Designing a nanobody against an Enterococcus DUF1801 protein

The starting design is a nanobody (VHH) that sits with all three of its binding loops against a DUF1801 domain-containing protein from Enterococcus. All structures and effects on binding described here are computed estimates, untested by experiment.

Target sequence: MNSEKSYTQIKQLIEQETNQAGKSFTVGKFTGIGWLFIQHSPEEPASPLIAVKQYAKTVNIYVPIDENEPPLVEQYAQIFGKSNLGKTCIRISSLTPTRLDALKALVQKIKREAEQSA

Starting nanobody: EVQLVESGGGLVQPGGSLRLSCAASGFSFFITLMSWVRQAPGKGLEWVAVISVKGSYTDYVDSVKGRFTISRDNAKKSLYLQMNSLRAEDTAVYYCARILSIFVEFYNGPDVRGQGTLVTVSS

This is the structural model for those sequences.
């Protein structure tokens, strides 16, 4: 099964939880869809706190490093499998209700922390 | 304008120590994830260390764990790298780098880095 269905579901989940449409962005060679954009300086484009990129067999979600130990993505090792985690990404080849619930909680946490930092 | 200025590099013998500093300006340092990256002669850019906005989370490339310590002083808009037990393979130009936090996975992609400071570890 290709990643198209998962990509649609993940984008819809993020858009629903953030109450905003995703926006295309590029940083260096990376192009993807982003949400929850922040401004690091007034002269620069805003950058996203959540990003998604579709690949042939996976959809990768990119999330911030936070102040907690363990890192944010590692808290999901049991749900997504440790081999599917990078430092700031989760590689998703299939969705289950448990994985969707985890992604919802993750997005809600990032949104709450972004609002507290505003 | 966004600026990062590294200092503290030099020539040191194996087993020695150096402390690198980075002065940042032109952006909101205390909401920004910071890192050190390095480039050894003839090699690509390698991520060395990352530190979270408040400094509570740090991580390192395996080859420097236990020897290097990243730290930051948000009041001074400064980033540091304490390098102990230096080895010849640590020889590189070291760069202070700003990373948009979701892009740690793309280490040739910190969006801003300084000019670098050279560290040479040689007998």
């Amino acid at each position: 099964m290709n990643s198209e269905k998962s990509y649609t579901q993940i984008k819809q989940l993020i858009e629903q939880e953030t109450n905003q449409a995703g926006k295309s962005f590029t940083v260096g060679k990376f192009t993807g869809i982003g949400w929850l954009f922040i401004q690091h300086s007034p002269e620069e484009p805003a950058s996203p706190l959540i990003a998604v990129k579709q690949y042939a067999k996976t959809v990768n979600i990119y999330v911030p490093i936070d102040e907690n130990e363990p890192p944010l993505v590692e808290q999901y090792a049991q749900i997504f499998g440790k081999s599917n985690l990078g430092k700031t990404c989760i590689r998703i080849s299939s969705l289950t209700p448990t994985r969707l619930d985890a992604l919802k909680a993750l997005v809600q946490k990032i949104k709450r922390e972004a609002e507290q930092s505003a | 304008e966004v600026q990062l200025v590294e200092s503290g590099g030099g020539l040191v013998q194996p087993g020695g120590s150096l402390r690198l500093s980075c002065a940042a300006s032109g952006f909101s340092f205390f909401i920004t994830l910071m890192s050190w990256v390095r480039q050894a002669p003839g090699k690509g850019l390698e991520w060395v260390a990352v530190i979270s906005v408040k400094g509570s989370y740090t991580d390192y490339v395996d080859s420097v764990k236990g020897r290097f310590t990243i730290s930051r002083d948000n009041a001074k808009k400064s980033l540091y790298l304490q390098m102990n037990s230096l080895r010849a393979e640590d020889t590189a130009v070291y760069y202070c780098a700003r990373i948009l936090s979701i892009f740690v996975e793309f280490y040739n992609g910190p969006d801003v880095r300084g000019q670098g400071t050279l560290v040479t570890v040689s007998s």

Residues are numbered sequentially along each chain, not by an antibody scheme. In the binder's CDR1, Ser28 and Thr32 meet target His40. CDR2 surrounds target Glu67 with hydrogen bonds. CDR3 lays Leu100, Ile102, Phe103 and Phe106 on a largely hydrophobic surface that includes target Val27, Phe30, Leu49 and Tyr62, while binder Arg98 forms a salt bridge with target Glu44. Each variant mutates the working design, meaning the best binder so far, and is compared with it.

1. Would you expect Phe27 to Asn, in CDR1, to destabilise the complex? No, its predicted stability stays about the same. The phenylalanine only grazes target His40 and Ser41, and the asparagine finds no lasting partner, so the ring seems to contribute little. Elsewhere, binder Ser28 loses its backbone hydrogen bond to target His40, while binder Ser101 gains a bond to the backbone of target Ile65. The working design keeps Phe27.

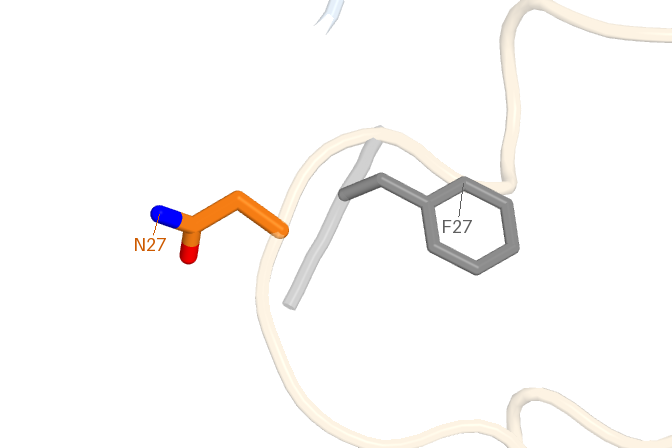
Phe27 to Asn, with the old binder laid onto the new pose, the old side chain gray and the new one orange; target residues, blue in close-ups, are too distant to appear here. Each close-up shows one of several predicted models, with close polar atoms joined by dashes; only those that persist from model to model count as bonds in the text.

2. True or false: the Ser56 to Asp variant, in CDR2, would outperform the working design. False, it is predicted to bind less well. Ser56 hydrogen-bonds to target Glu67 through both its backbone and its side chain, whereas the variant has no reliable modelled placement. Aspartate replaces a hydrogen-bond donor with a negative charge, which probably repels the glutamate. Ser56 stays.

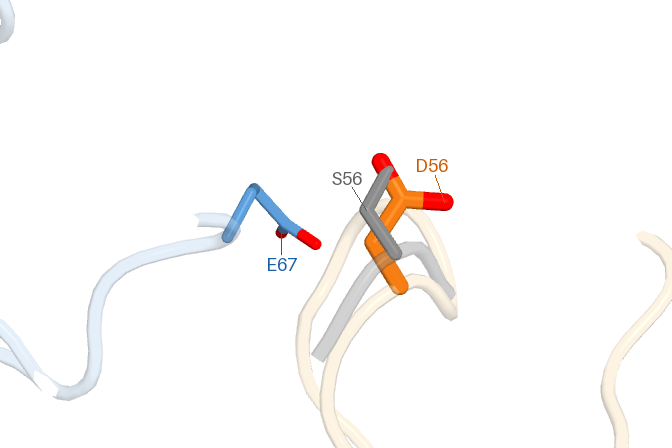
Ser56 to Asp, shown with target Glu67.

3. Consider Ser52 to His, also in CDR2. Does it raise, lower or preserve binding? It lowers predicted binding. Ser52 supplies another hydrogen bond to target Glu67, and with histidine the binder's position becomes uncertain. A plausible reason is that the ring is too bulky for a place where a small hydroxyl fits against the glutamate. The mutation is dropped.

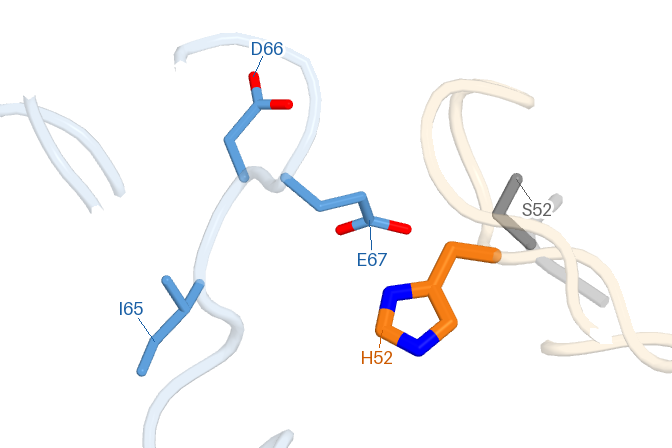
Ser52 to His, shown with target Ile65, Asp66 and Glu67.

4. If we swap in Phe27 to Ser in CDR1, with Ser101 to Phe and Ile102 to Ser in CDR3, does the binder hold on any differently? Yes, its hold is expected to weaken. Binder Phe27 and Ser101 make only light contact, but Ile102 nestles among target Pro48, Leu49, Ala51, Tyr62, Val63 and Pro64. No dependable arrangement emerges for the variant. Losing that packing or crowding a ring in beside it could be responsible, but the mutations cannot be judged separately. None is kept.

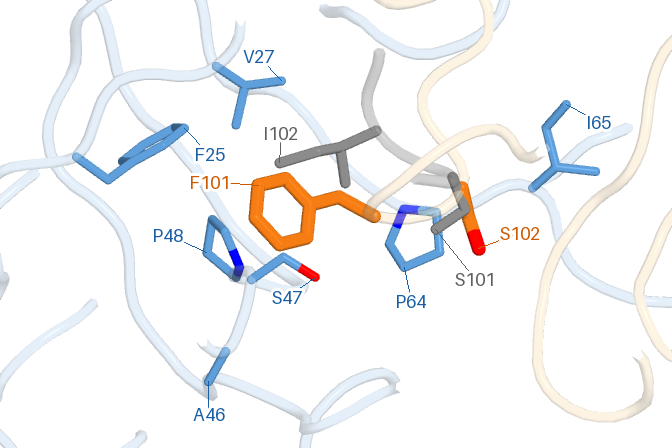
Ile102 to Ser and Ser101 to Phe, laid onto the earlier design's pose, with target residues including Val27, Pro48 and Pro64.

5. Is there any binding benefit from Ser52 to Glu in CDR2? None, it is a predicted liability. The hydroxyl that bonds to target Glu67 is gone, and the complex cannot be modelled with confidence. Like charges may repel here, but since histidine also fares worse, the shared explanation is probably the loss of a small, well-placed donor. Ser52 stays.

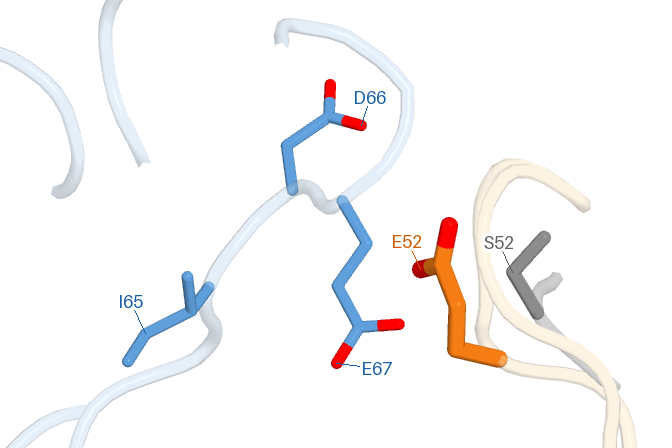
Ser52 to Glu, shown with target Ile65, Asp66 and Glu67.

6. Would you expect Leu33 to Arg, in CDR1, to destabilise the complex? No, computed stability is about unchanged. Both residues rest against target Ile65, perhaps because arginine's hydrocarbon stem can stand in for leucine. Binder Val104 and Glu105 lose some packing along the target loop from Gly86 to Thr88, at no evident net cost. The working design keeps Leu33.

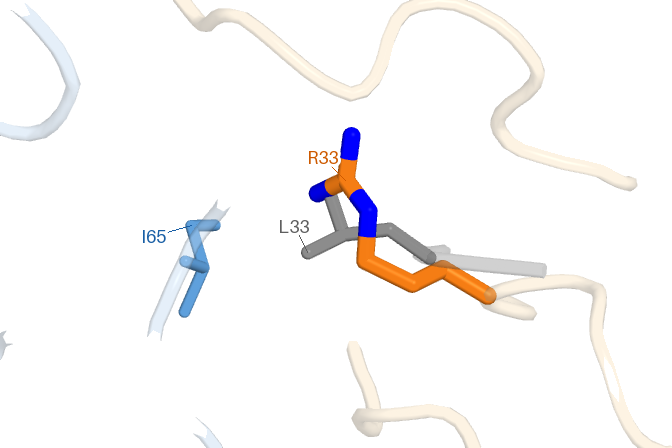
Leu33 to Arg, shown with target Ile65.

7. True or false: the Val53 to Gly variant, in CDR2, would bind better than the working design. False, the two are predicted to tie. This position hydrogen-bonds to target Glu67 through its backbone, and glycine does the same. A backbone contact can survive the removal of a side chain, which likely explains the tolerance. Val53 remains.

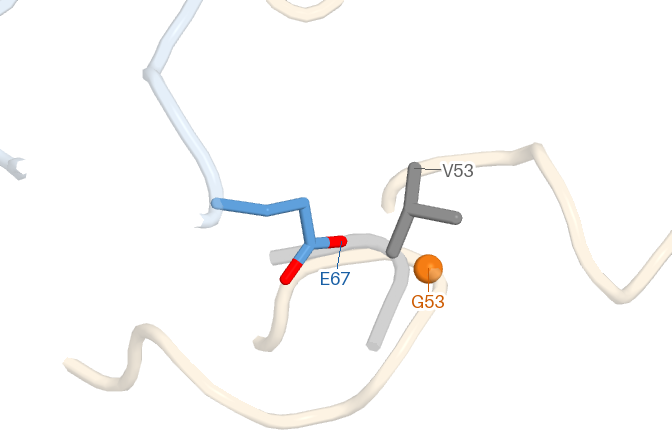
Val53 to Gly, shown with target Glu67.

8. Consider Gly109 to Tyr in CDR3. Does binding rise, fall or hold steady? It is predicted to rise. Glycine has no persistent contact, whereas tyrosine lies against target Lys29, whose long hydrocarbon stretch suits an aromatic ring. The binder's Glu1 and Val2 also pick up contacts with target Glu43 and Glu44 respectively, while binder Glu105 stops packing against target Cys89. The added contact surface probably accounts for the gain, and this variant becomes the working design.

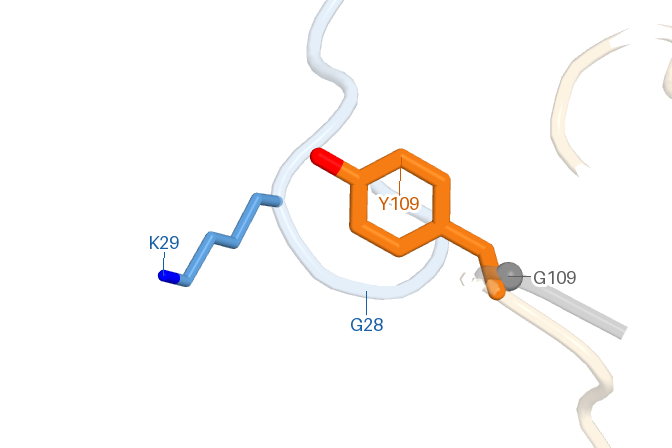
Gly109 to Tyr, shown with target Gly28 and Lys29.

9. If we swap in Val104 to Asp, in CDR3, does the binder grip any differently? Not really, modelled binding is much as before. Valine presses against target Thr88, while aspartate only brushes the target from Gly86 to Cys89. Target Lys87 is nearby, yet no salt bridge appears: opposite charges do not pair simply because they are neighbours. Other contacts shift both ways, and Val104 is retained.

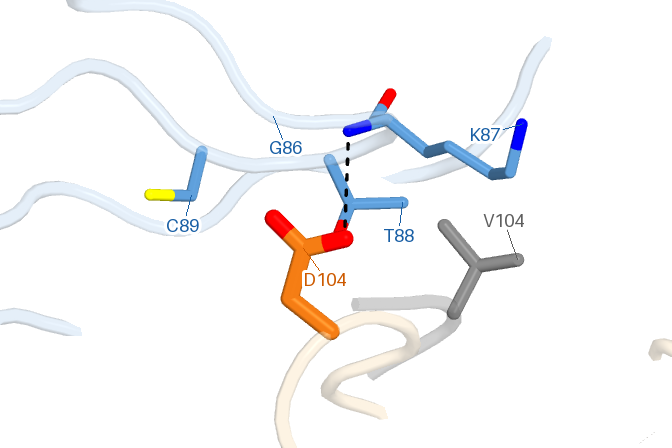
Val104 to Asp, with the old binder laid onto the new pose, beside target Gly86, Lys87, Thr88 and Cys89.

10. Does Ser101 to Lys, in CDR3, bring any binding benefit? No, it is expected to do harm. The serine sits lightly against target Leu49, Pro64, Ile65 and Thr88, and the lysine variant finds no convincing placement. A long, charged side chain is probably hard to fit into these mostly nonpolar surroundings. The working design is unchanged.

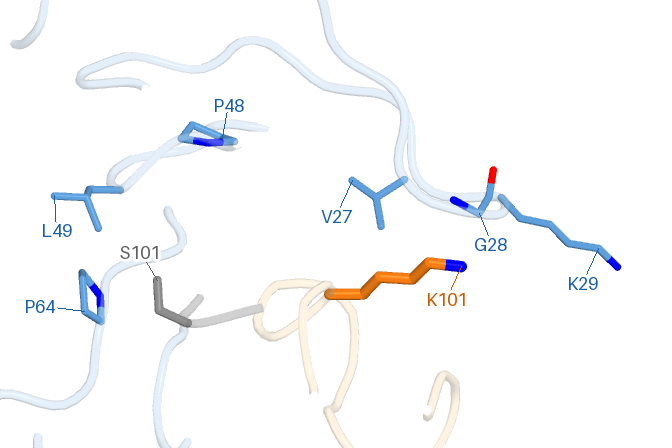
Ser101 to Lys, laid onto the earlier design's pose, with target residues including Val27, Leu49 and Pro64.

11. Would you expect Ser28 to His, Tyr57 to Trp and Ser101 to Thr, one in each loop, to destabilise the complex? No, it is predicted to be stabilised. His28 keeps the backbone hydrogen bond with target His40 and trades serine's side-chain bond for packing against that residue. Trp57 covers target Ile65 and Lys87, as tyrosine does. Thr101, with its extra methyl group, settles against target Val27. Binder Thr32 also gains a hydrogen bond to target His40, and binder Phe103 reaches target Pro48 and Leu49, though some packing is lost elsewhere. This variant alone cannot apportion the credit, and all three mutations enter the working design.

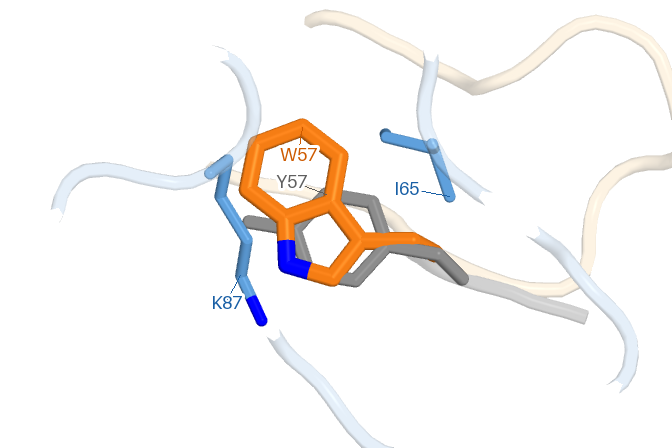
Tyr57 to Trp, shown with target Ile65 and Lys87.

12. True or false: reverting Thr101 to Ser would outperform the working design. False, it underperforms in the prediction. Serine leans on target Pro64 instead of Val27. Although other contacts appear, binder Thr32 loses its hydrogen bond to target His40, and binder Phe103 loses its packing against target Pro48 and Leu49. This isolates threonine as a contributor to the previous gain. Given the result with lysine, the position seems to suit a compact side chain with a little nonpolar bulk. Thr101 stays.

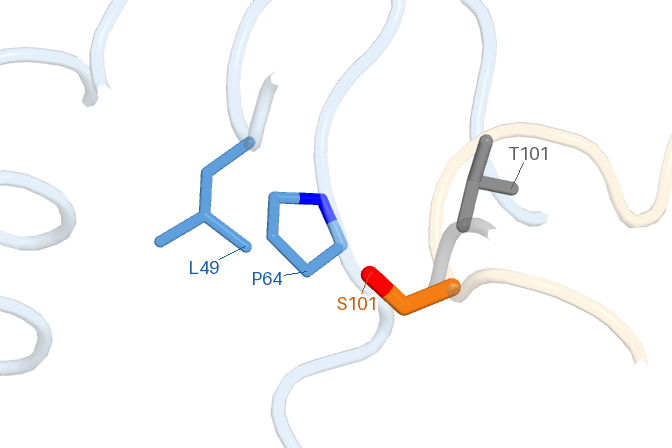
Thr101 to Ser, with the old binder laid onto the new pose, beside target Leu49 and Pro64.

13. Consider reverting Trp57 to Tyr in CDR2. Does it raise, lower or preserve binding? It roughly preserves predicted binding. Either ring lies across target Ile65 and Lys87, so the larger tryptophan apparently adds little. With no advantage in changing back, the working design keeps Trp57.

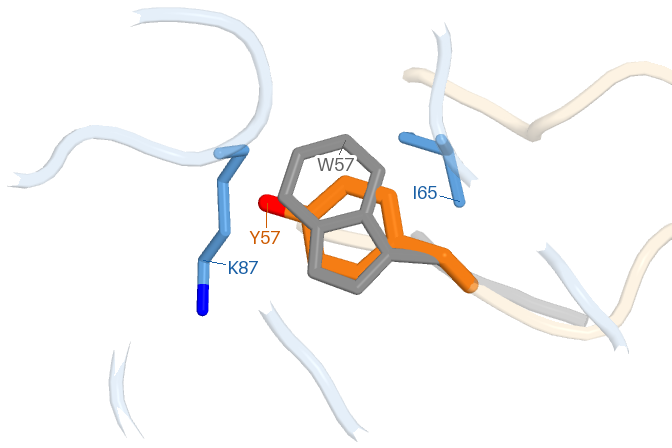
Trp57 to Tyr, shown with target Ile65 and Lys87.

14. If we swap in Gly55 to Lys, in CDR2, does the binder hold on any differently? Yes, its computed hold is weaker. Both residues make a backbone hydrogen bond to target Glu67, and lysine adds no salt bridge, so the contacts do not explain the decline. Glycine can adopt backbone angles that strain other residues, and this loop may depend on that freedom. Gly55 is kept.

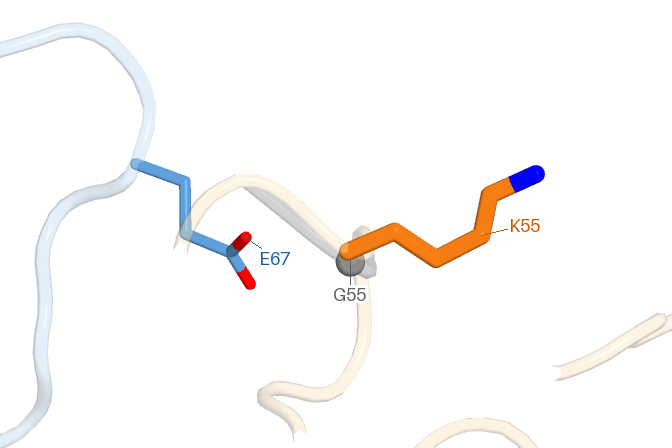
Gly55 to Lys, shown with target Glu67.

15. Any binding benefit from Ile102 to Gln in CDR3? Yes, a large predicted benefit. In the working design, isoleucine touches target Leu49 and Pro64; glutamine keeps Pro64 and meets target Ile38 in place of Leu49. Binder Thr32 gains packing against target His40, while binder Val104 loses it against target Thr88. The longer, more flexible side chain may fit this spot better, although such modest contact changes do not fully explain the size of the gain. This variant becomes the working design.

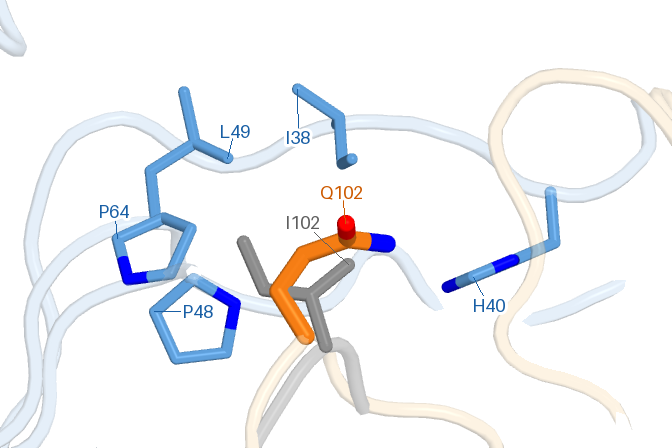
Ile102 to Gln, shown with target Ile38, His40, Pro48, Leu49 and Pro64.

16. Would you expect Phe27 to Tyr in CDR1, with Phe103 to Val and Val104 to Lys in CDR3, to destabilise the complex? Yes, it is predicted to be greatly destabilised. Binder Phe27 is peripheral, but Phe103 is by now surrounded by target Pro48, Leu49, Ile50, Ala51, Tyr62, Val63 and Thr88, and binder Val104 rests on target Lys87. The variant yields no trustworthy bound structure. Valine may underfill the ring's space and lysine may repel Lys87, but neither effect is isolated. All three mutations are discarded.

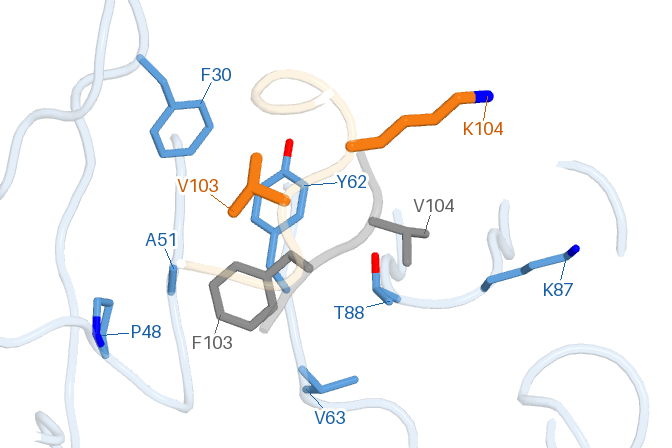
Phe103 to Val and Val104 to Lys, with target residues including Pro48, Ala51, Tyr62 and Lys87.

17. True or false: Ile31 to Gly in CDR1, with Leu100 to Pro and Gln102 to Thr in CDR3, would outperform the working design. False, predicted binding is far worse. Binder positions 31 and 100 make only glancing contacts before and after. Thr102 merely skims target Leu49, Pro64 and Thr88, giving up glutamine's packing against target Ile38 and Pro64. That loss may matter, and glycine and proline could also disturb their loops, so no single mutation takes the blame. The working design stands.

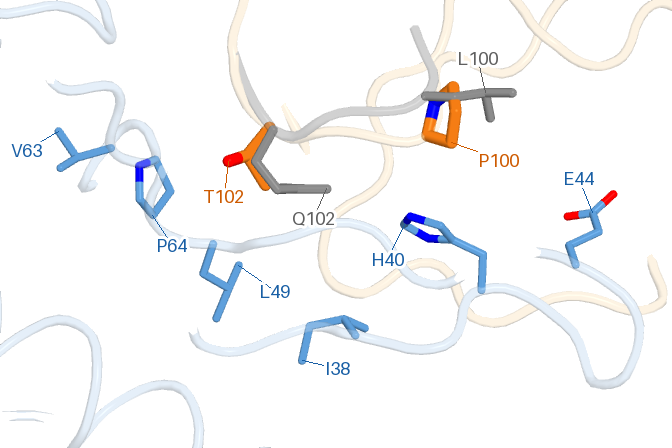
Gln102 to Thr and Leu100 to Pro, with target residues including Ile38, His40, Leu49 and Pro64.

The best design overall is variant 15, which is predicted to bind far better than the start and has a confidently modelled interface. It carries Ser28 to His, Tyr57 to Trp, Ser101 to Thr, Ile102 to Gln and Gly109 to Tyr.

Final nanobody: EVQLVESGGGLVQPGGSLRLSCAASGFHFFITLMSWVRQAPGKGLEWVAVISVKGSWTDYVDSVKGRFTISRDNAKKSLYLQMNSLRAEDTAVYYCARILTQFVEFYNYPDVRGQGTLVTVSS

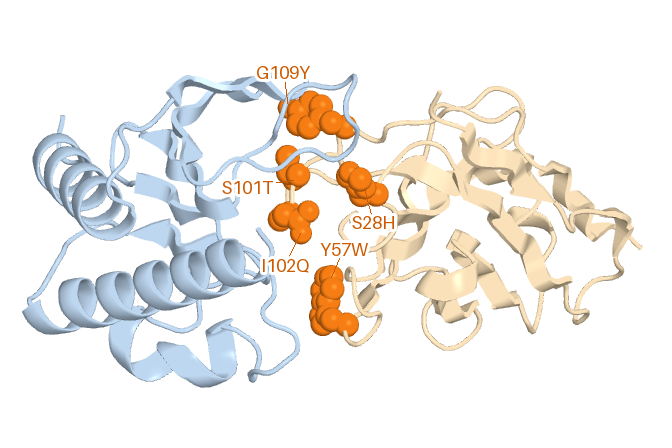
The whole final complex, with the target pale blue, the binder pale orange and the side chains that differ from the start as orange spheres.

What does this target want from a binder? In CDR3, the predictions favor a compact threonine at 101 against target Val27, a glutamine at 102 reaching target Ile38 and Pro64, and a tyrosine at 109, which ends up against target Val27 and Gly28. The binder's aromatic Phe103 and Phe106 cover the hydrophobic strands, and its Glu105 hydrogen-bonds to target Thr88 and Cys89. Binder Arg98 and framework Arg113 pair with target Glu44, and binder His28 and Thr32 hold target His40, though none of these supporting residues is tested alone.

Around target Glu67, the predictions favor a CDR2 with small hydroxyl side chains at 52 and 56 and glycine at 55, followed by either tyrosine or tryptophan at 57. Binder positions 27, 33, 53 and 104 tolerate the single mutations tried, without gain. The changes predicted to hurt are acidic residues at 52 or 56, histidine at 52, lysine at 55 or 101, and the combinations that shrink the side chain at 102 or 103.